A methionine, with its long, flexible, greasy side chain, sits in one of the helices of our target, a LysM domain-containing protein from the Closterium peracerosum-strigosum-littorale complex. What should a 69-residue minibinder offer the surface around it?

Target: MWPFGNPEKPQALPLRHEGGRSYYDVQLGDNLTKIAGQLGSTVEILMQANALRSDLLRPGQSLWVPRTYTIAKGDTLYAIAREHDTTVDAIMQINNIQDANLIHTGDIILLP

Starting binder: RKLSELSKKDIERFIREVLEEAKKENVEEGLYMPQPAPGYPNLFARVRKNKKGEVEIIKLRIRRFLNAQ

In silico complex, binder last:
């Protein structure tokens, strides 16, 4: 009989890293609520990041696991874009923002 | 500048699209967020089948950005 070691904690979801992004490959029996909880994210964040129209998933579907940023007092999209090596246009597109000046402290945005 | 206001027509179109998709997928319940035009707030609709087997929207949320709540 093989003795088991001391696992420190449950395994995190296996993420595939590609092109500076992290992805999760959906497994049989997954649902988006469970995946979001295991990632410390929300269903809404994952749906917006992946342009999902619903929370239905297919096995083998690839989900981008986005980085997020919480808007702080005095932030601008210009400064955030510079700090995170991206552009204002890319941030605006992925977050469905039409006016770069309409950000508020506490808003959560996706980083491309 | 202010966030673009949703028109009554936009909300009706969103509701129709959600109900059509939920019926097509034959879901008992689900969360829907069709991608609106840029500058529109995020709309989330939770759907569920009623006792007659008809799909209905049980909750509609309008959010400018994604938050913890």
């Amino acid at each position: 009989m093989w003795p088991f070691g001391n696992p420190e904690k449950p395994q995190a979801l296996p993420l595939r890293h590609e092109g500076g992004r992290s992805y999760y490959d959906v497994q049989l029996g997954d649902n988006l609520t469970k995946i979001a909880g295991q990632l410390g994210s929300t269903v809404e964040i994952l749906m917006q990041a992946n342009a999902l129209r619903s929370d239905l998933l297919r096995p083998g579907q690839s989900l981008w696991v986005p980085r997020t940023y919480t808007i702080a007092k005095g932030d601008t999209l210009y400064a955030i874009a510079r700090e995170h090596d991206t552009t204002v246009d890319a941030i605006m597109q992925i977050n469905n923002i039409q006016d770069a000046n309409l950000i508020h402290t506490g808003d959560i945005i996706l980083l491309p | 500048r202010k966030l673009s206001e949703l028109s009554k027509k936009d909300i009706e179109r969103f509701i129709r699209e959600v109900l059509e998709e939920a019926k097509k997928e034959n879901v008992e319940e689900g969360l829907y967020m069709p991608q609106p035009a840029p500058g529109y707030p995020n709309l989330f609709a939770r759907v569920r089948k009623n006792k007659k087997g008809e799909v209905e929207i049980i909750k509609l949320r309008i959010r400018r950005f994604l938050n913890a709540q």

Every structure and outcome here is a computational prediction, not a measurement. The starting design, which cannot be placed reliably on the target, is our first incumbent, meaning the best design so far. Each trial mutates the incumbent and is compared with it.

Trial 1. Would changing Met33 to Ala, in the binder's first strand, make predicted binding better or worse?

Result: Better. A pose emerges in which Ala33 forms a backbone-to-backbone hydrogen bond with the target's Arg53. Such a bond needs the two main chains close together, which a small side chain probably makes easier. Ala33 is carried forward.

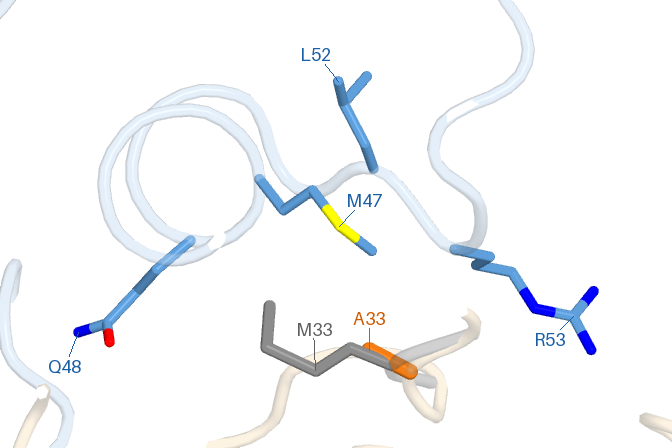
Met33 to Ala near target Met47 and Arg53, with the old side chain gray, the new one orange and target residues blue. Only one of the repeated predictions is pictured each time, with dashes for its possible hydrogen bonds; the text counts only contacts that most of the models share.

Trial 2. Does Leu31 to Trp, in the same strand, reduce predicted binding?

Result: Yes, it does. Leu31 rests against the target's Val43, Glu44, Met47 and Asp55, and hydrogen-bonds to Asp55 through its backbone. With tryptophan, no dependable pose is found, so this particular sequence may struggle to seat the larger ring. Leucine stays.

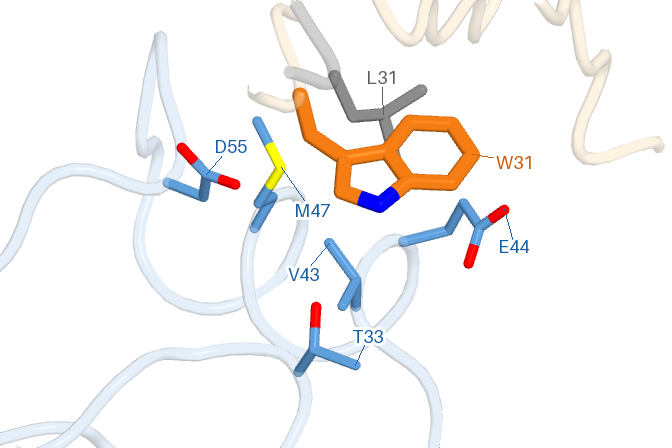
Leu31 to Trp beside target Val43, Glu44, Met47 and Asp55.

Trial 3. Does modelled binding survive Glu28 to Gly, in the loop before that strand?

Result: No, it weakens greatly. Glu28 has no lasting contact with the target, so contacts cannot explain why the pose becomes uncertain. Perhaps glycine loosens the loop that positions the strand.

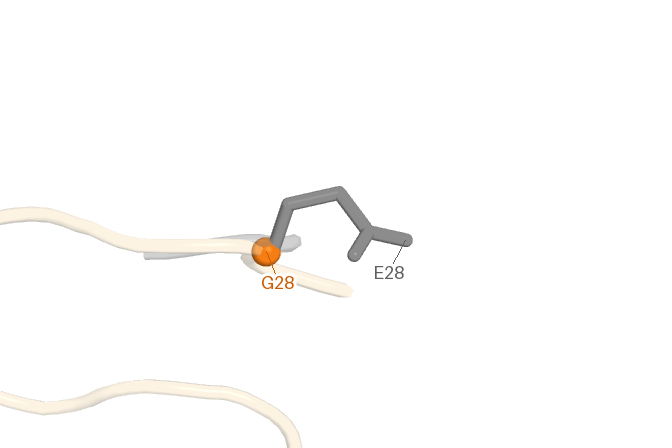
Glu28 to Gly, laid onto the earlier pose, with no target residue close enough to draw.

Trial 4. True or false: Leu3 to Ser and Pro36 to Ile, both in loops, together with Ala33 to Glu, change predicted binding very little.

Result: False; it deteriorates badly. In the incumbent, Leu3 makes no steady contact, Ala33 bonds to the target's Arg53, and Pro36 leans on the target's Ala51. The variant has no trustworthy pose. Crowding at position 33 is plausible, but we cannot separate the three mutations.

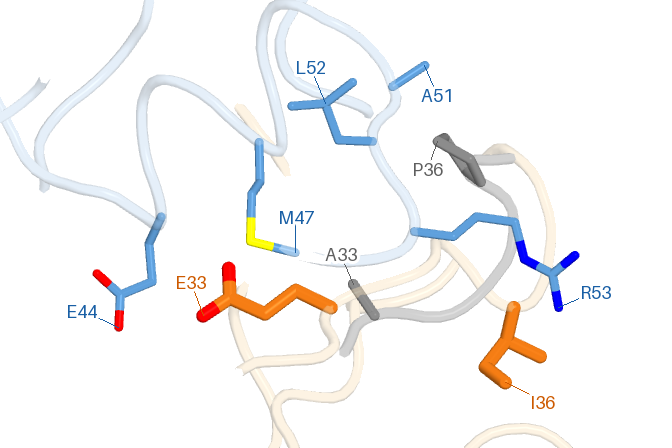
Ala33 to Glu and Pro36 to Ile, laid onto the earlier pose, near target Met47, Ala51 and Arg53.

Trial 5. Which is predicted to bind more tightly, the incumbent or a variant with Val27 to Thr in a loop and Leu31 to Trp and Pro34 to Glu in the first strand?

Result: The variant. Trp31 keeps leucine's packing partners and its backbone bonds to the target's Asp55. Position 27 makes no steady contact before or after, and Glu34 gives up proline's faint touch on the target's Arg53. Elsewhere, the binder's Leu66 gains Leu110, while its Pro36 leaves Ala51.

Tryptophan alone fared worse, so its effect evidently depends on its companions, though no single mutation can take the credit. All three are carried forward.

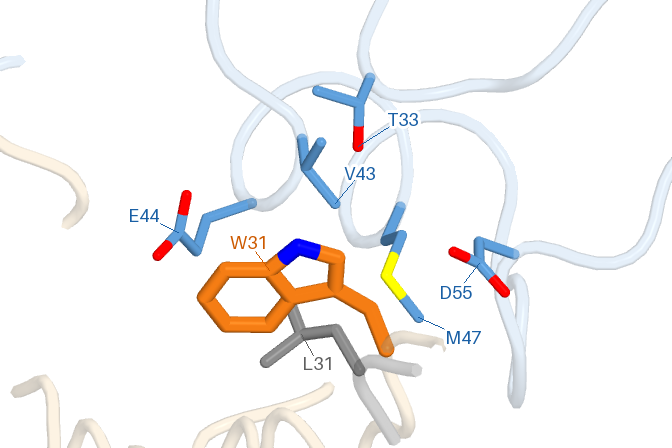
Leu31 to Trp beside target Thr33, Val43, Met47 and Asp55.

Trial 6. Would Ala68 to Leu, in the binder's C-terminal loop, be expected to bind better or worse?

Result: Far worse. Ala68 only grazes the target's Ile108, and with leucine the binder no longer settles into a clear position. A light contact need not mean there is room for more bulk.

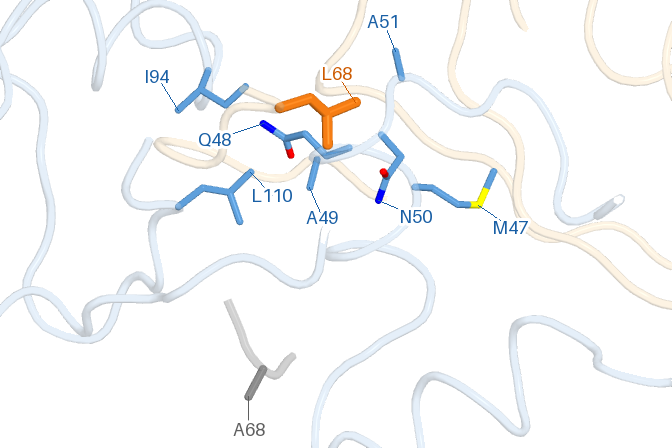
Ala68 to Leu, laid onto the earlier pose, near target Gln48, Ala49, Ile94 and Leu110.

Trial 7. Does changing Ala33 back to Met reduce predicted binding?

Result: Yes, sharply. Methionine preserves both of alanine's interactions, packing against the target's Met47 and bonding to the backbone of Arg53, but the binder adopts a different pose. The longer side chain may fit only at the cost of repositioning everything else.

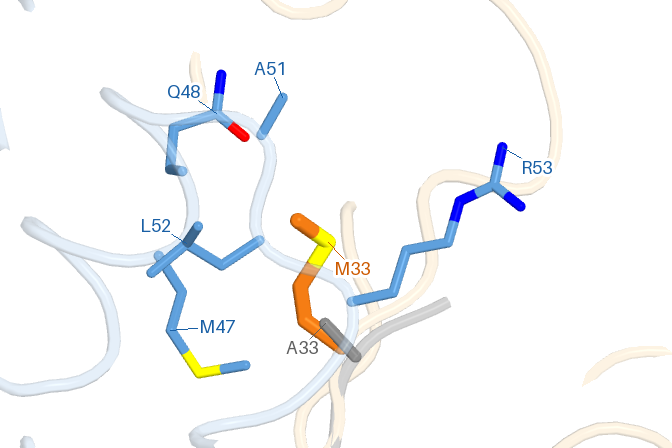
Ala33 to Met near target Met47 and Arg53, with the old binder laid onto the new pose.

Trial 8. Does predicted binding come through Leu66 to Thr, in the C-terminal loop, intact?

Result: No, it is much weaker. Leu66 nestles against the target's Glu44, Ile45, Gln48 and Leu110 and pairs its backbone with Ile108. Threonine yields no reliable pose, probably because it is too short and polar to cover that largely hydrophobic patch.

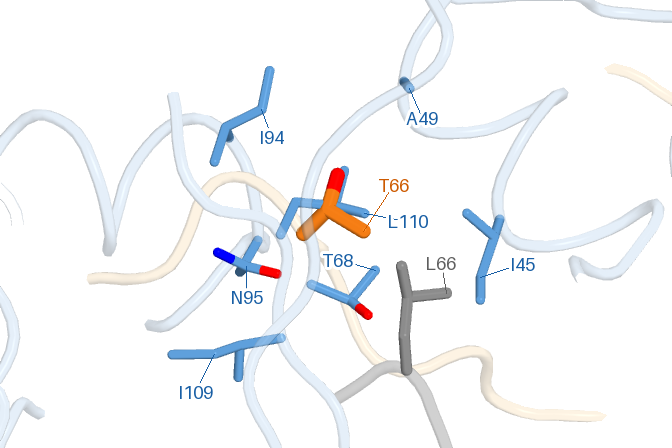
Leu66 to Thr, laid onto the earlier pose, near target Ile45, Ile109 and Leu110.

Trial 9. True or false: Asn42 to Thr, in the binder's second strand, changes predicted binding very little.

Result: False; it improves greatly. Asn42 hydrogen-bonds to the target's Asn96, whereas Thr42 bonds to Gln48, and the pose shifts. The binder's Arg63 now lies against Ile108, and its Arg64 packs against Asp107 and forms a salt bridge with it. The binder's Phe65 leaves Ile97, Leu102 and Ile103.

Threonine suits strands and offers a hydroxyl on a short side chain, but the gain may come from the whole rearrangement. This variant becomes the incumbent.

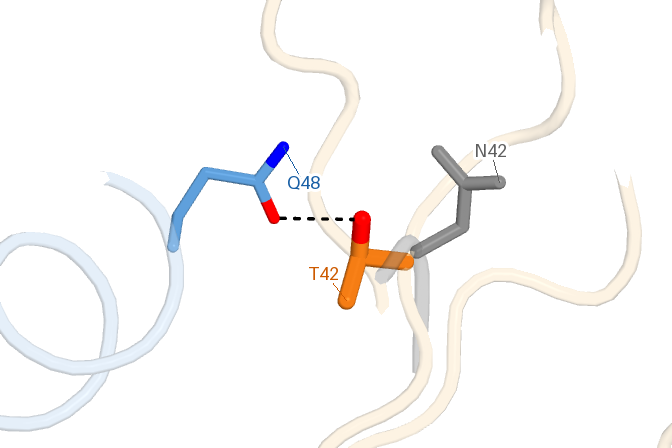
Asn42 to Thr beside target Gln48, with the old binder laid onto the new pose.

Trial 10. Compare the Ala33 to Trp variant with the incumbent: which is modelled to bind more tightly?

Result: The incumbent, by a wide margin. Alanine fits against the target's Met47 while bonding to Arg53; tryptophan leaves the pose unresolved. As with methionine, bulk here seems to obstruct the close approach of the strand.

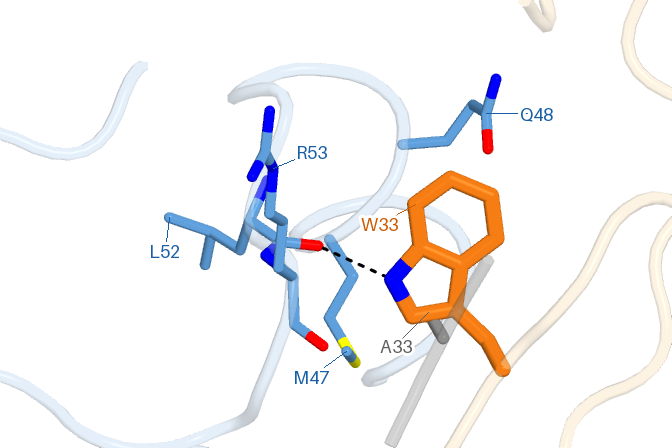
Ala33 to Trp near target Met47, Leu52 and Arg53.

Trial 11. Would Phe65 to Leu, in the C-terminal loop, give better or worse predicted binding?

Result: Much worse. Phe65 spans the target's Glu44, Ile45, Gln48 and Ile108. Leucine loses Glu44 but adds Ile109 and a backbone hydrogen bond to Gln48. The binder's Leu66 trades Asp107 for Asn95, its Ala33 loses Met47, and its Arg63 loses Ile108. The broad, flat ring may hold the surrounding interface in place in a way leucine cannot.

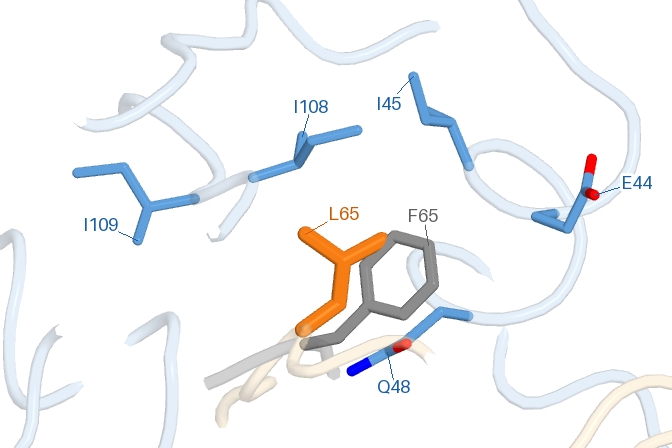
Phe65 to Leu among target Glu44, Ile45, Gln48, Ile108 and Ile109.

Trial 12. Do Phe44 to Leu in the second strand, Arg61 to Lys in the third and Gln69 to Asn at the C-terminus together reduce predicted binding?

Result: Yes, severely. The binder's Leu44 keeps the target's Glu44 but exchanges Met47 for Gln48. Lys61 forms a salt bridge with Glu44, which arginine scarcely reaches, while the shorter Asn69 loses glutamine's hydrogen bonds to Gln48.

The pose shifts, and the binder's Phe65 gains a backbone bond to Gln48, but its Ala33, Thr42 and Arg63 lose Met47, Gln48 and Ile108 respectively. Whichever mutation is responsible, a new salt bridge does not guarantee a better design.

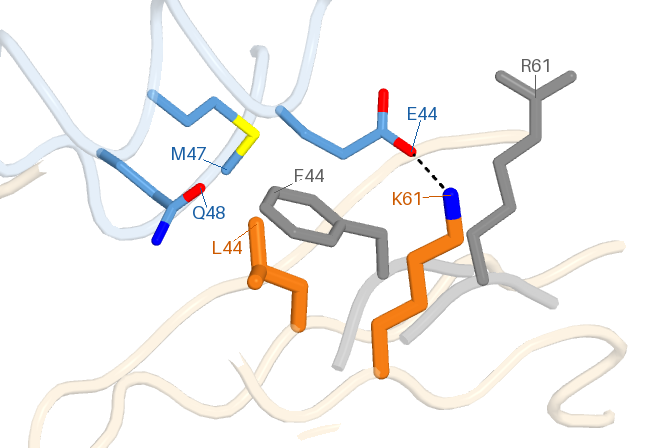
Phe44 to Leu and Arg61 to Lys near target Glu44, Met47 and Gln48.

Trial 13. Is modelled binding intact after Phe65 to Ile?

Result: No, it weakens. Isoleucine retains the target's Ile45, Gln48 and Ile108 but, like leucine, misses Glu44. The binder's Leu66 gains Asn95, while its Asn67 loses both packing and a hydrogen bond with Gln48. Hydrophobicity alone appears insufficient at position 65.

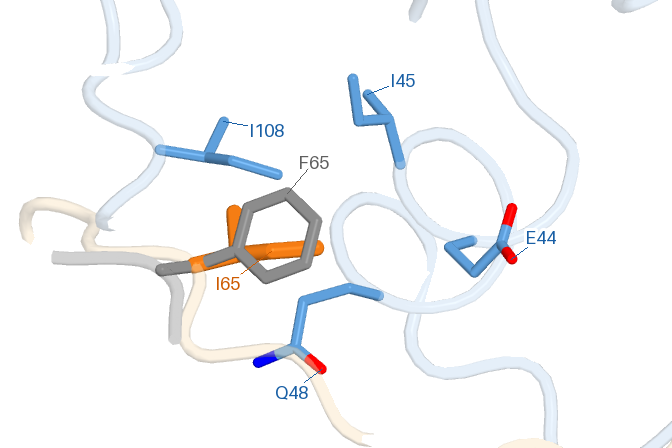
Phe65 to Ile among target Glu44, Ile45, Gln48 and Ile108.

Trial 14. True or false: Phe44 to Glu, Phe65 to Glu and Gln69 to Glu together barely alter predicted binding.

Result: False; it falls steeply, and no convincing pose remains. Both phenylalanines pack against the target's Glu44 in the incumbent, and Gln69 bonds to Gln48. Acids in their place plausibly sacrifice packing and repel Glu44, although their individual effects are unknown.

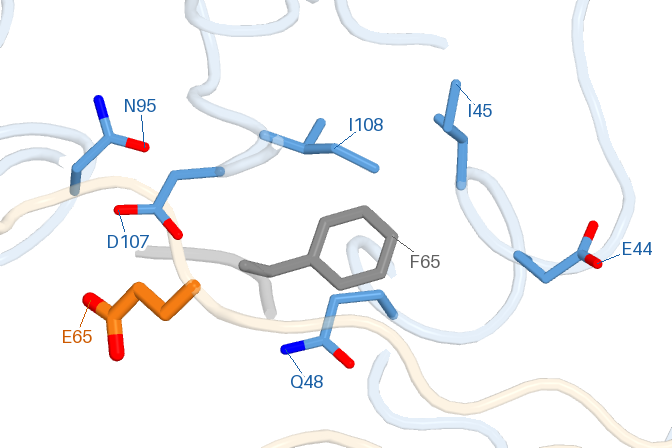
Phe65 to Glu, laid onto the earlier pose, near target Glu44, Ile45, Gln48 and Ile108.

Trial 15. Which should bind more tightly in the prediction, the incumbent or a variant with Trp31 to Gly, Thr42 to Leu and Phe65 to Leu?

Result: The incumbent, by far; the variant cannot be positioned with any certainty. Glycine removes the ring that covers the target's Val43 and Met47 and hydrogen-bonds to its Thr33. Leu42 lacks the hydroxyl for bonding to Gln48, and Leu65 already fares poorly alone. All three could contribute.

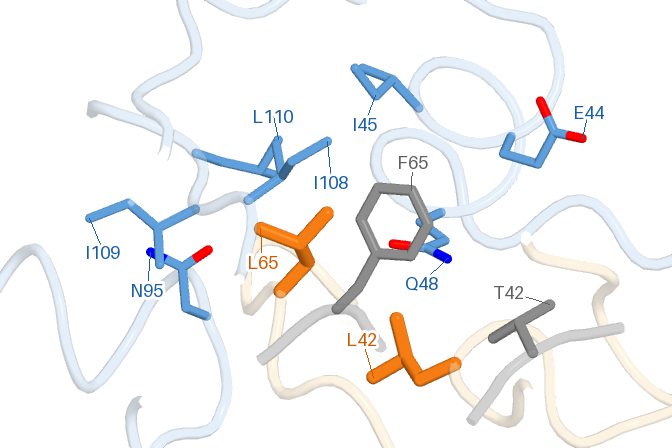
Phe65 to Leu and Thr42 to Leu near target Glu44, Ile45, Gln48 and Ile108.

Trial 16. Would Glu25 to Tyr, in the binder's first helix, be predicted to bind better or worse?

Result: Neither; about the same. Glu25 merely brushes the target's Leu56, and tyrosine makes no persistent contact, so there seems little to gain or lose. The incumbent stays.

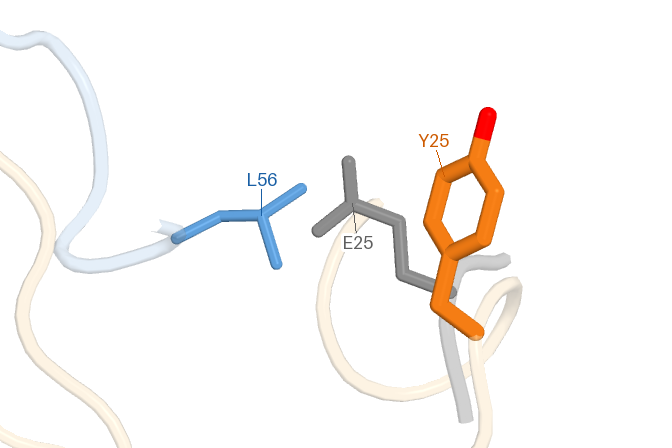
Glu25 to Tyr near target Leu56.

The best design overall is therefore the one from trial 9, carrying Thr27, Trp31, Ala33, Glu34 and Thr42. It has a confidently modelled interface and is predicted to bind far better than the start.

Final binder: RKLSELSKKDIERFIREVLEEAKKENTEEGWYAEQPAPGYPTLFARVRKNKKGEVEIIKLRIRRFLNAQ

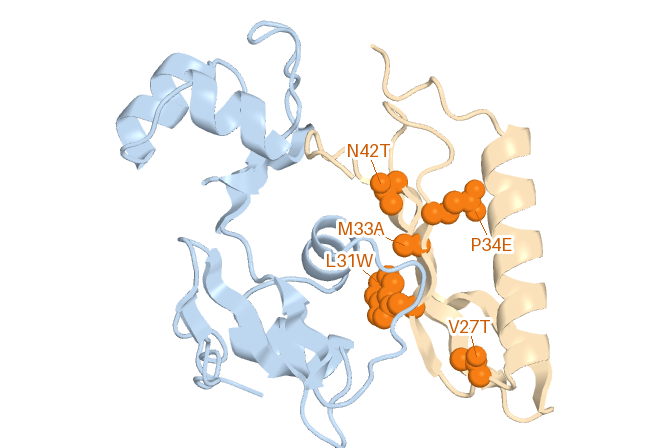
The whole final complex, with the target pale blue, the binder pale orange and side chains that differ from the start as orange spheres.

So what does this target want? The predictions favor a binder strand that makes backbone bonds to the target's Asp55 and Arg53, with a small alanine at position 33 and a large hydrophobic residue at 31 over the target's Val43 and Met47. Tryptophan serves there in the company of Thr27 and Glu34. They also favor threonine at 42, bonding to the target's Gln48. The binder's Phe44 covers Glu44 and Met47, though it is never tested alone.

At the C-terminal end, the modelled interface rests on Arg64 facing the target's Asp107, an aromatic ring at 65, and a hydrophobic leucine at 66, with the backbones of 64 and 66 paired to the target's Ile108. The binder's Asn67 and Gln69 supply amides for Gln48.

The predictions disfavor bulk at 33 or 68, glycine at 28, threonine at 66, leucine or isoleucine in place of the ring at 65 and, less certainly, acidic residues facing the target's Glu44.